The target is a tyrosine phosphatase family protein from Kribbella, possibly a single domain of it. The binding site lies on its helices and mixes nonpolar side chains with a few charged ones.

Target sequence: MDWEGARQLGGQVYRSGPPSDAVREQLIAAGVTGVEVPDEGPDGPAYYGEALRRSPGPITSVFARIADAEAGDVLVFGDRTSMIAAMLQTLAGTPVADILDDYELELRAADETAPEPLNEGALNLYCADACLAMVAFLGSTDVAGYLTASGLTFEQLDRLREKLTG

Starting minibinder, 69 residues: EDFFWIMYEDLREFLGRLPDNDDDGDFFGDEEFESFLEALEEILERNGFDDLGRIMIEVFRRFFRRFRR

Backbone model:
Amino acid sequence: MDWEGARQLGGQVYRSGPPSDAVREQLIAAGVTGVEVPDEGPDGPAYYGEALRRSPGPITSVFARIADAEAGDVLVFGDRTSMIAAMLQTLAGTPVADILDDYELELRAADETAPEPLNEGALNLYCADACLAMVAFLGSTDVAGYLTASGLTFEQLDRLREKLTG
Amino acid sequence: EDFFWIMYEDLREFLGRLPDNDDDGDFFGDEEFESFLEALEEILERNGFDDLGRIMIEVFRRFFRRFRR
């Protein structure tokens, strides 16, 4: 799938920032299901565990909507999608090294458009800290276990994994 | 306690000692850096987290190399 600004997470599932009105119309015409991630997420991976504990309903709802989407591609979009994307990639079986490469790309892209971009040294330290925290999050989190304990059915989890691999 | 978060805190503390500007960050000798990583590798082996622990160390090496340039 080659929508400008979208990247594949796995199989039929893609991620992007918020799409423009023109892109939204293209997605509708192509039969792509959009799933918006609320812009209330944590700022970085050091806070992802707390976010999961505080907001299991809203977070699990995102995964349920992906699982329940009609046939066709799914675009997961929003301003703060990194936690959801990393969790989807984990469910897809994506190697952690590849999850981190995608995450670093997102961090550096966000800095390029920031009002005051970090200098190279500061950006490198920020990315290092964020990526190390991401590994700690991924290593300490049973994503499938969390989702099913929070209300995702096994049928929904199966459908979700099929979309991510198929 | 969660082992990966303990490792993260240790690595984060080490990162706080690096220069944060255009300096290429050669203040740590190769011996000090490798000693630190060897200690972490030993802790990982003792706790059985070979794959993810090695990824965490490789992430750290990748970013450390960027400071050396």

The binder presents its helices 1 and 3 to a surface formed mainly by the target's Val96 to Arg108 and Ala122 to Ser140. All structures and binding changes here are computational predictions, unconfirmed by measurement. Every swap is made in the binder, and each variant is built from and compared with the current lead, initially the starting design.

## Variant 1

Q: Does R12K/L52Y/R66L hurt or help binding?

A: It is predicted to help, and becomes the current lead. In helix 3, Tyr52 keeps leucine's contact with target Val96 and adds Leu138 and Gly139. Leu66 rests against target Asn124, giving up arginine's salt bridge to Glu104 but also its potentially repulsive closeness to Arg108. In helix 1, Lys12 only grazes target Asp129, arginine's former salt-bridge partner. No single swap can be credited.

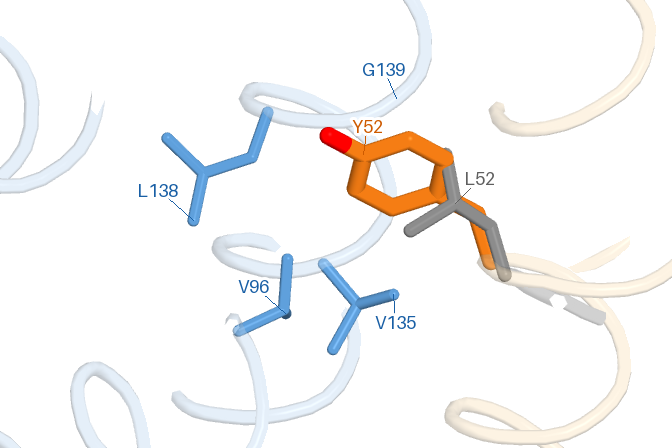
L52Y beside target Val96, Val135, Leu138 and Gly139, with the old side chain gray, the new one orange and target residues blue. Only one of the repeated predictions is pictured each time, with dashes for its possible hydrogen bonds; the discussion ignores those that don't recur across predictions.

## Variant 2

Q: How does F4Q/W5L/L66D bind compared with the current lead?

A: Far more weakly, by prediction, and it is dropped. The binder cannot be placed reliably, so its new contacts are unknown. In the lead, Phe4 covers target Ala136 and Gly139, Leu66 meets Asn124, and Trp5 lies against Ala46, Ala133, Ala136 and Phe137 while hydrogen-bonding to Ser140. Leucine cannot match tryptophan's breadth or hydrogen bond, though the polar replacements may also contribute.

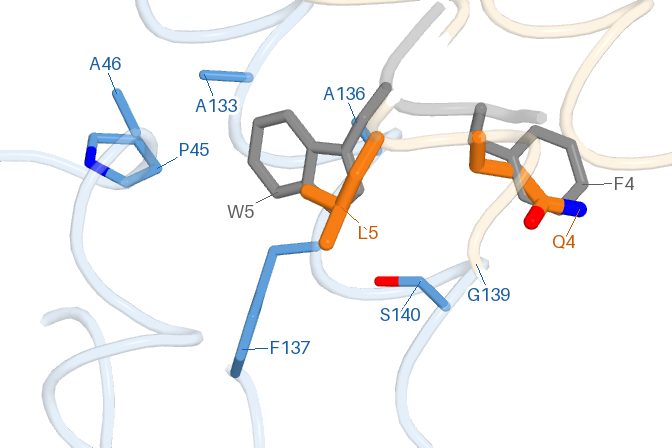
W5L and F4Q near target Ala46, Ala133, Ala136, Phe137, Gly139 and Ser140.

## Variant 3

Q: F67G would impair recognition of the target. True?

A: True, recognition is predicted to suffer, so Phe67 stays. Its ring, late in helix 3, sits against target Asn124 and Leu125, where glycine makes no lasting contact. Lost packing is the likely cause, and glycine may also loosen the helix.

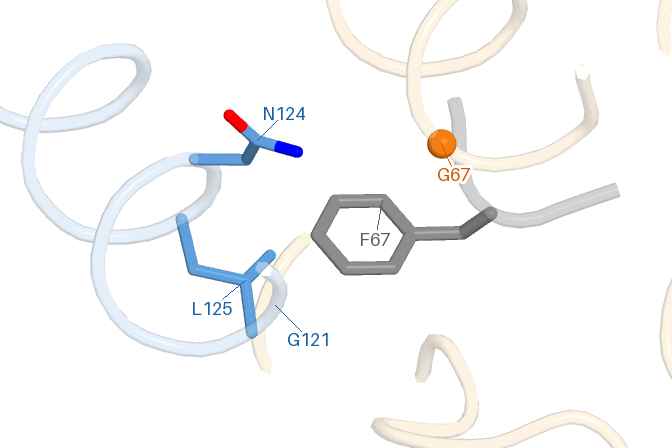
F67G near target Gly121, Asn124 and Leu125.

## Variant 4

Q: What is the expected binding outcome of E1S?

A: Probably improved binding, and the swap is carried forward. Glutamate and serine at the binder's N-terminus both merely brush target Ser140. Binder Lys12 now packs against target Asp129, but the contacts offer no clear explanation for the gain.

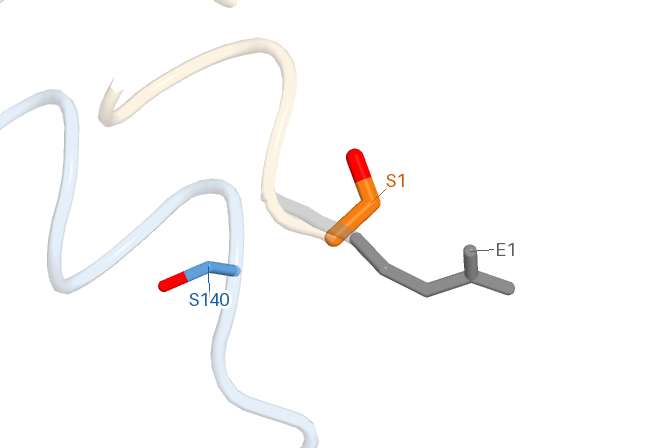
E1S beside target Ser140.

## Variant 5

Q: Is R62H an upgrade?

A: No, more of a predicted sidegrade, so Arg62 remains. Its salt bridge from helix 3 to target Glu104 becomes a histidine hydrogen bond, and binder Val59 picks up target Cys131. A full positive charge appears unnecessary here.

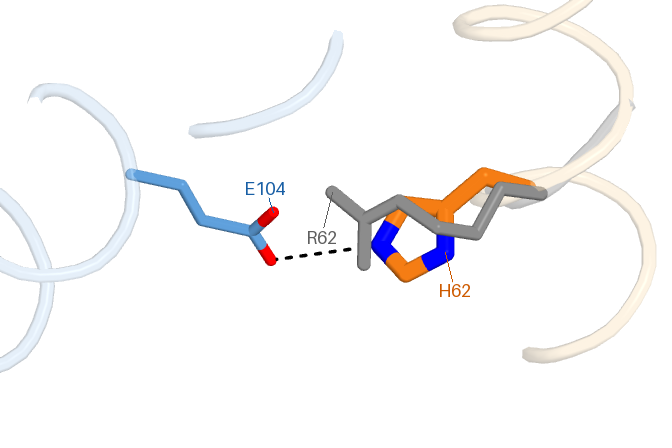
R62H beside target Glu104.

## Variant 6

Q: How does M56Y/F63A/R69H change affinity?

A: It probably lowers it greatly, and is discarded. No dependable binding arrangement emerges. In the lead's helix 3, Met56 touches target Val135 and Phe63 spans Glu104, Cys127, Ala128 and Cys131, while the terminal Arg69 has no regular partner. Alanine could leave a gap and tyrosine could crowd the interface, but these effects are not separated.

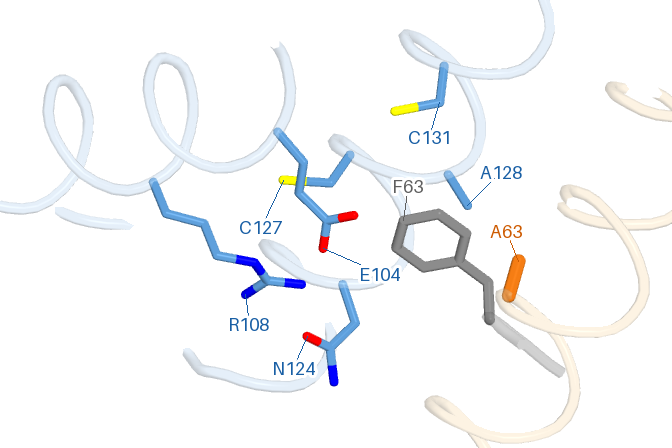
F63A among target Glu104, Arg108, Asn124, Cys127, Ala128 and Cys131.

## Variant 7

Q: Does I6E/I55L/V59L hurt or help binding?

A: Neither, the prediction says, and the lead stands. In helix 3, Leu55 adds target Ala97 and Leu100 to isoleucine's Val96 and Val135, and Leu59 adds Leu100 and Cys131 to valine's Leu132. Position 6 stays off the interface. Binder Arg62 regains a salt bridge to target Asp101, while Lys12 and Phe60 lose packing, so the changes may cancel.

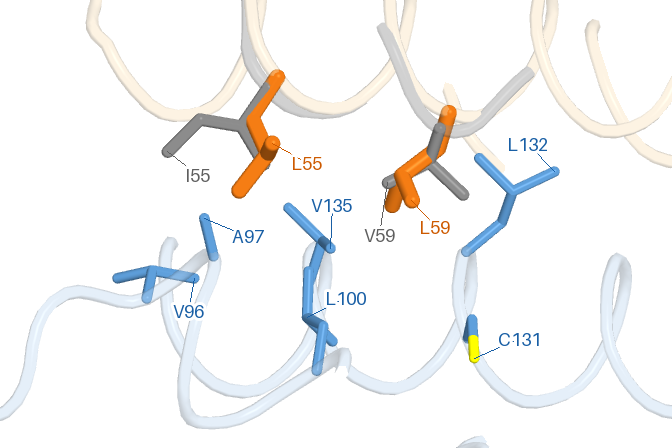
I55L and V59L among target Val96, Ala97, Leu100, Cys131, Leu132 and Val135.

## Variant 8

Q: How does F4L bind compared with the current lead?

A: It is predicted to bind more tightly, and takes over as lead. Leucine in helix 1 covers target Ala136 and Gly139 just as phenylalanine does, and binder Met56 now reaches Ala136 too. A smaller nonpolar side chain may let the helices settle more snugly over these small residues.

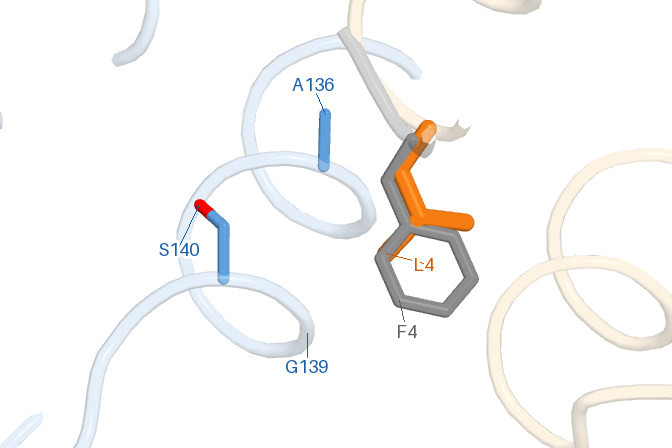
F4L near target Ala136, Gly139 and Ser140.

## Variant 9

Q: Y8K/F67W would impair recognition of the target. True?

A: True, the predicted loss is large, and neither swap is kept. In helix 1, Lys8 retains tyrosine's packing on target Leu132 and Ala133 but loses Asp129, hydrogen bond included. Trp67, perhaps too bulky, comes away from target Asn124 and Leu125. Binder Leu15 and Leu66 also shed contacts, and a new salt bridge from Lys12 to target Asp129 does not compensate.

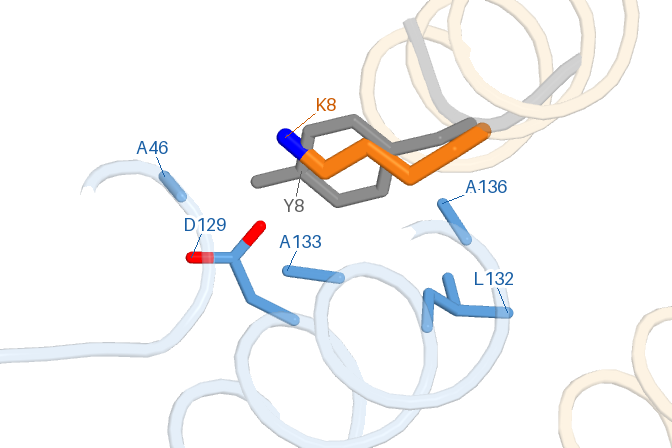
Y8K among target Ala46, Asp129, Leu132, Ala133 and Ala136.

## Variant 10

Q: What is the expected binding outcome of P19H/E38A/F67I?

A: Probably improved binding, making this the current lead. In helix 1, His19 reaches target Gly121 and Leu125, where proline has no stable contact. Ile67 preserves phenylalanine's packing on target Asn124 and Leu125, and position 38 in helix 2 remains off the interface. Binder Leu15, Phe60 and Leu66 lose some packing. The histidine's reach is a plausible but untested source of the gain.

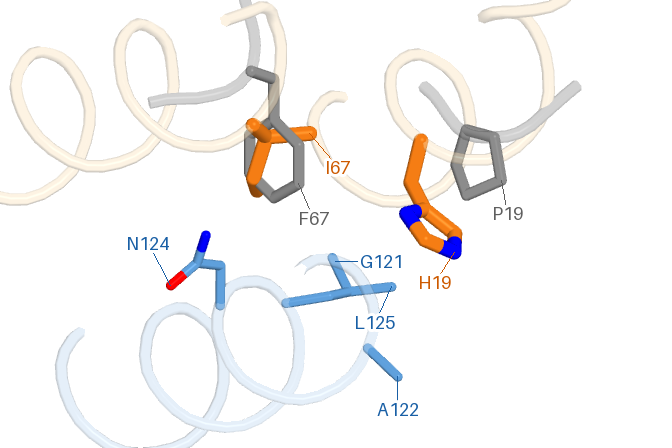
F67I and P19H near target Gly121, Ala122, Asn124 and Leu125.

## Variant 11

Q: Is F60S/R62P/I67Q an upgrade?

A: No, a steep predicted downgrade, and it is set aside. The modelled placement becomes unreliable. In the lead, Phe60 skims target Leu132, Arg62 pairs with Glu104, and Ile67 meets Asn124 and Leu125. Proline may disrupt helix 3, and the polar serine and glutamine remove nonpolar surface. Any of these could matter.

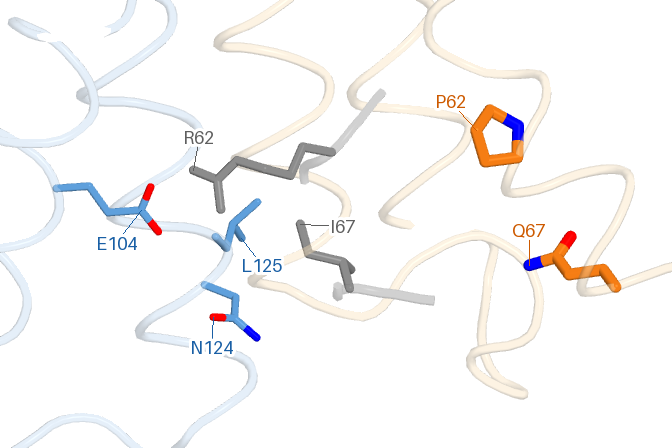
I67Q and R62P near target Glu104, Asn124 and Leu125, with the variant superimposed on the earlier design's pose.

## Variant 12

Q: How does L11I/I55L change affinity?

A: It probably raises it, and both swaps join the lead. Ile11 in helix 1 keeps leucine's contact with target Leu132, while Leu55 again extends to Ala97 and Leu100. Binder Met56 gains target Leu132, though Arg62 approaches the like-charged Arg108. Fuller nonpolar packing may help, but I55L also appears in the neutral variant 7, so it cannot claim the gain alone.

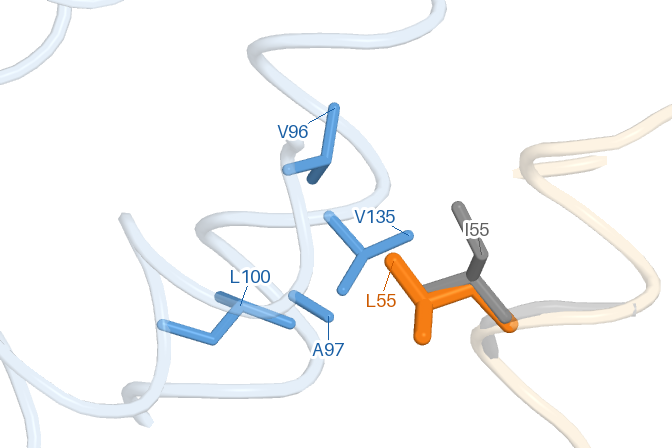
I55L among target Val96, Ala97, Leu100 and Val135.

## Variant 13

Q: Does I6D/G16Q/V59L hurt or help binding?

A: Neither, as modelled, so the lead is retained. In helix 1, position 6 still misses the target, and glutamine at 16, like glycine, hardly reaches target Leu125. Leu59 adds target Cys131 as binder Phe63 loses it, suggesting a simple handover. Binder Leu66 also regains target Asn124.

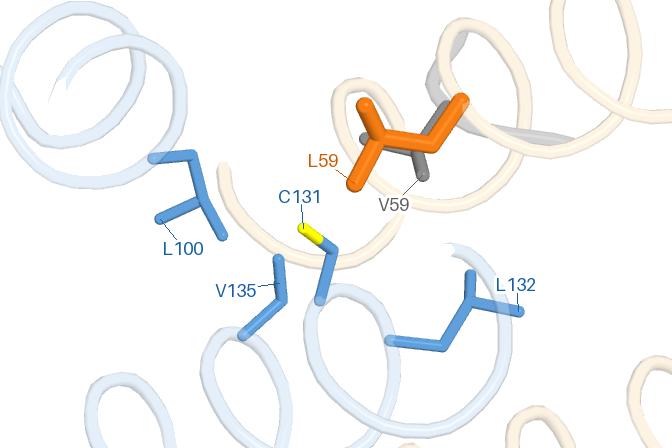
V59L near target Leu100, Cys131, Leu132 and Val135.

## Variant 14

Q: How does Y52I bind compared with the current lead?

A: About equally, by prediction, and Tyr52 stays. Isoleucine holds target Val96 and Gly139 but gives up Val135 and Leu138, and binder Leu55 and Met56 lose some packing. The ring's extra reach seems dispensable in this design.

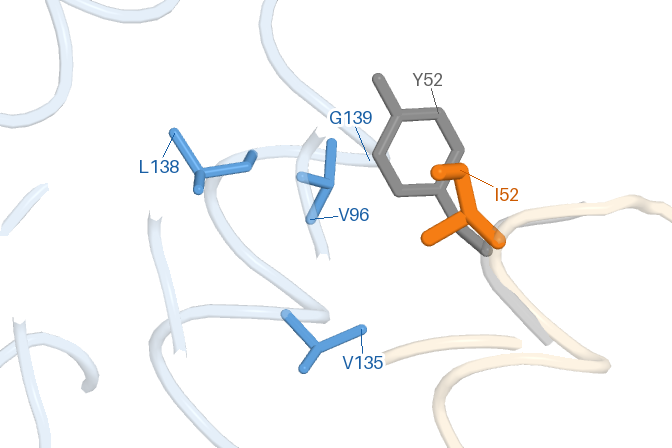
Y52I near target Val96, Val135, Leu138 and Gly139.

## Variant 15

Q: K12Y/F63L would impair recognition of the target. True?

A: True, it is predicted to suffer badly, and the variant is dropped. Tyr12 still touches target Asp129 but cannot form the salt bridge that lysine makes in the lead. Leu63 keeps only target Ala128, losing Glu104, Cys127 and Cys131. Binder Trp5 and His19 also lose packing. Together with variant 6, this suggests that position 63 needs its ring, although neither variant isolates it.

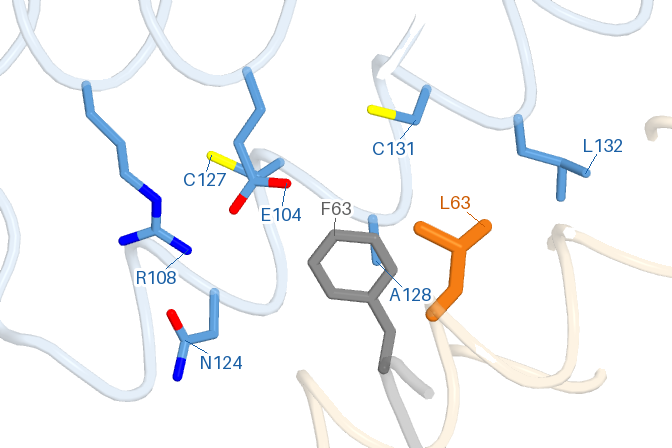
F63L among target Glu104, Cys127, Ala128 and Cys131.

## Variant 16

Q: What is the expected binding outcome of Y52L/L55M?

A: Probably unchanged binding, so the lead holds. Leu52 keeps target Val96 and Gly139 while releasing Val135 and Leu138. Met55 retains target Ala97, Leu100 and Val135 but loses Val96. This patch appears to accept several nonpolar shapes.

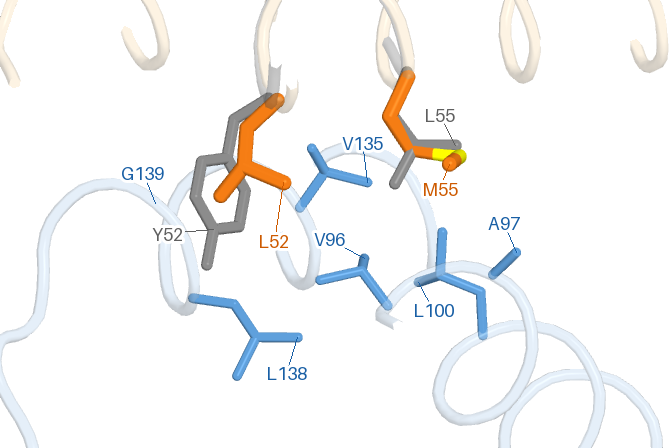
L55M and Y52L among target Val96, Ala97, Leu100, Val135, Leu138 and Gly139.

## Variant 17

Q: Is V59L an upgrade?

A: No, the prediction makes it a sidegrade, and Val59 remains. The longer leucine adds target Cys131 to the existing Leu132 contact. Valine apparently fills this space well enough already.

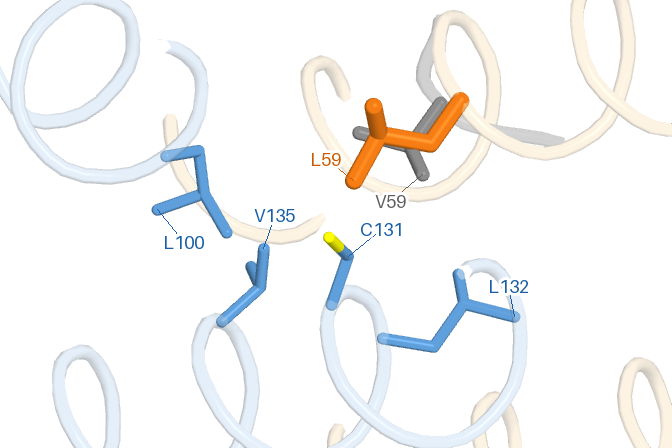
V59L beside target Leu100, Cys131, Leu132 and Val135.

## Variant 18

Q: How does F27E/V59L change affinity?

A: It probably leaves it unchanged, and is not adopted. Leu59 again touches target Cys131 and Leu132. Position 27 sits in a binder loop and engages the target as neither phenylalanine nor glutamate, which may be why the added charge is tolerated.

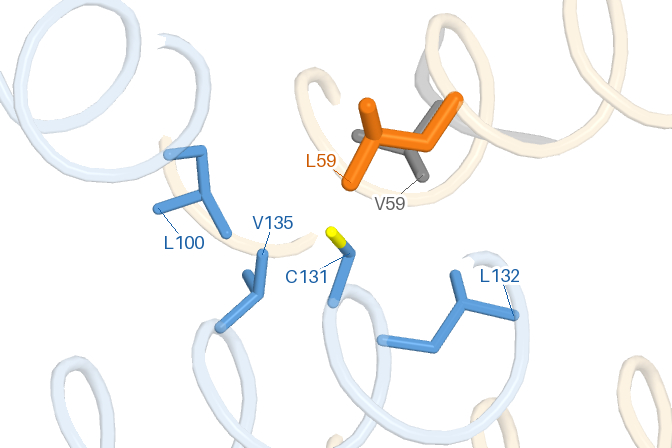
V59L among target Leu100, Cys131, Leu132 and Val135.

## Variant 19

Q: Does M56L hurt or help binding?

A: Neither, according to the prediction, and Met56 stays. Leucine meets target Leu132 and Val135 just as methionine does, suggesting that nonpolar bulk matters more here than exact shape.

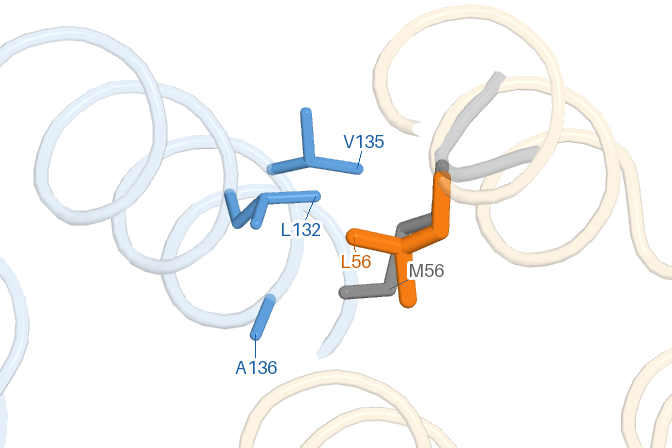
M56L near target Leu132, Val135 and Ala136.

## The resulting design

The overall best is variant 12, carrying E1S/F4L/L11I/R12K/P19H/E38A/L52Y/I55L/R66L/F67I. It is predicted to bind far better than the start, with a confidently modelled interface.

Final sequence: SDFLWIMYEDIKEFLGRLHDNDDDGDFFGDEEFESFLAALEEILERNGFDDYGRLMIEVFRRFFRLIRR

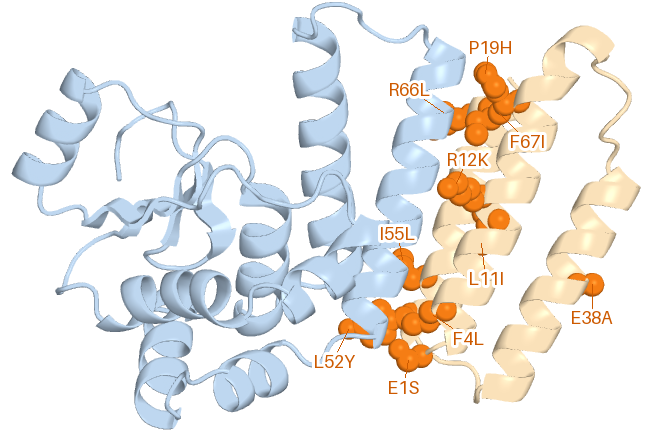
The final complex, with the target pale blue, the binder pale orange and side chains that differ from the start as orange spheres.

## What this target wants

The predictions favor broad nonpolar packing from two helices, edged with polar contacts. On binder helix 1, they favor leucine over phenylalanine at 4, Trp5 over target Ala133 to Ser140, and Tyr8 hydrogen-bonded to target Asp129. Lys12 pairs with that aspartate, Ile11 meets target Leu132, and His19 extends to Leu125. Serine is preferred to glutamate at the N-terminus, for unclear reasons.

On helix 3, they favor Phe63 against target Cys127, Ala128 and Cys131, and isoleucine or phenylalanine at 67 against Asn124 and Leu125. Positions 52, 55, 56 and 59 accept various medium nonpolar side chains, with room for tyrosine at 52, and extra contacts there do not guarantee a gain. Position 62 can offer target Glu104 either arginine or histidine.

The predictions argue against glycine at 67. They also caution against shrinking Trp5 or Phe63, replacing Tyr8 with lysine, putting tryptophan or glutamine at 67, and placing proline in helix 3, though these warnings all come from combined swaps.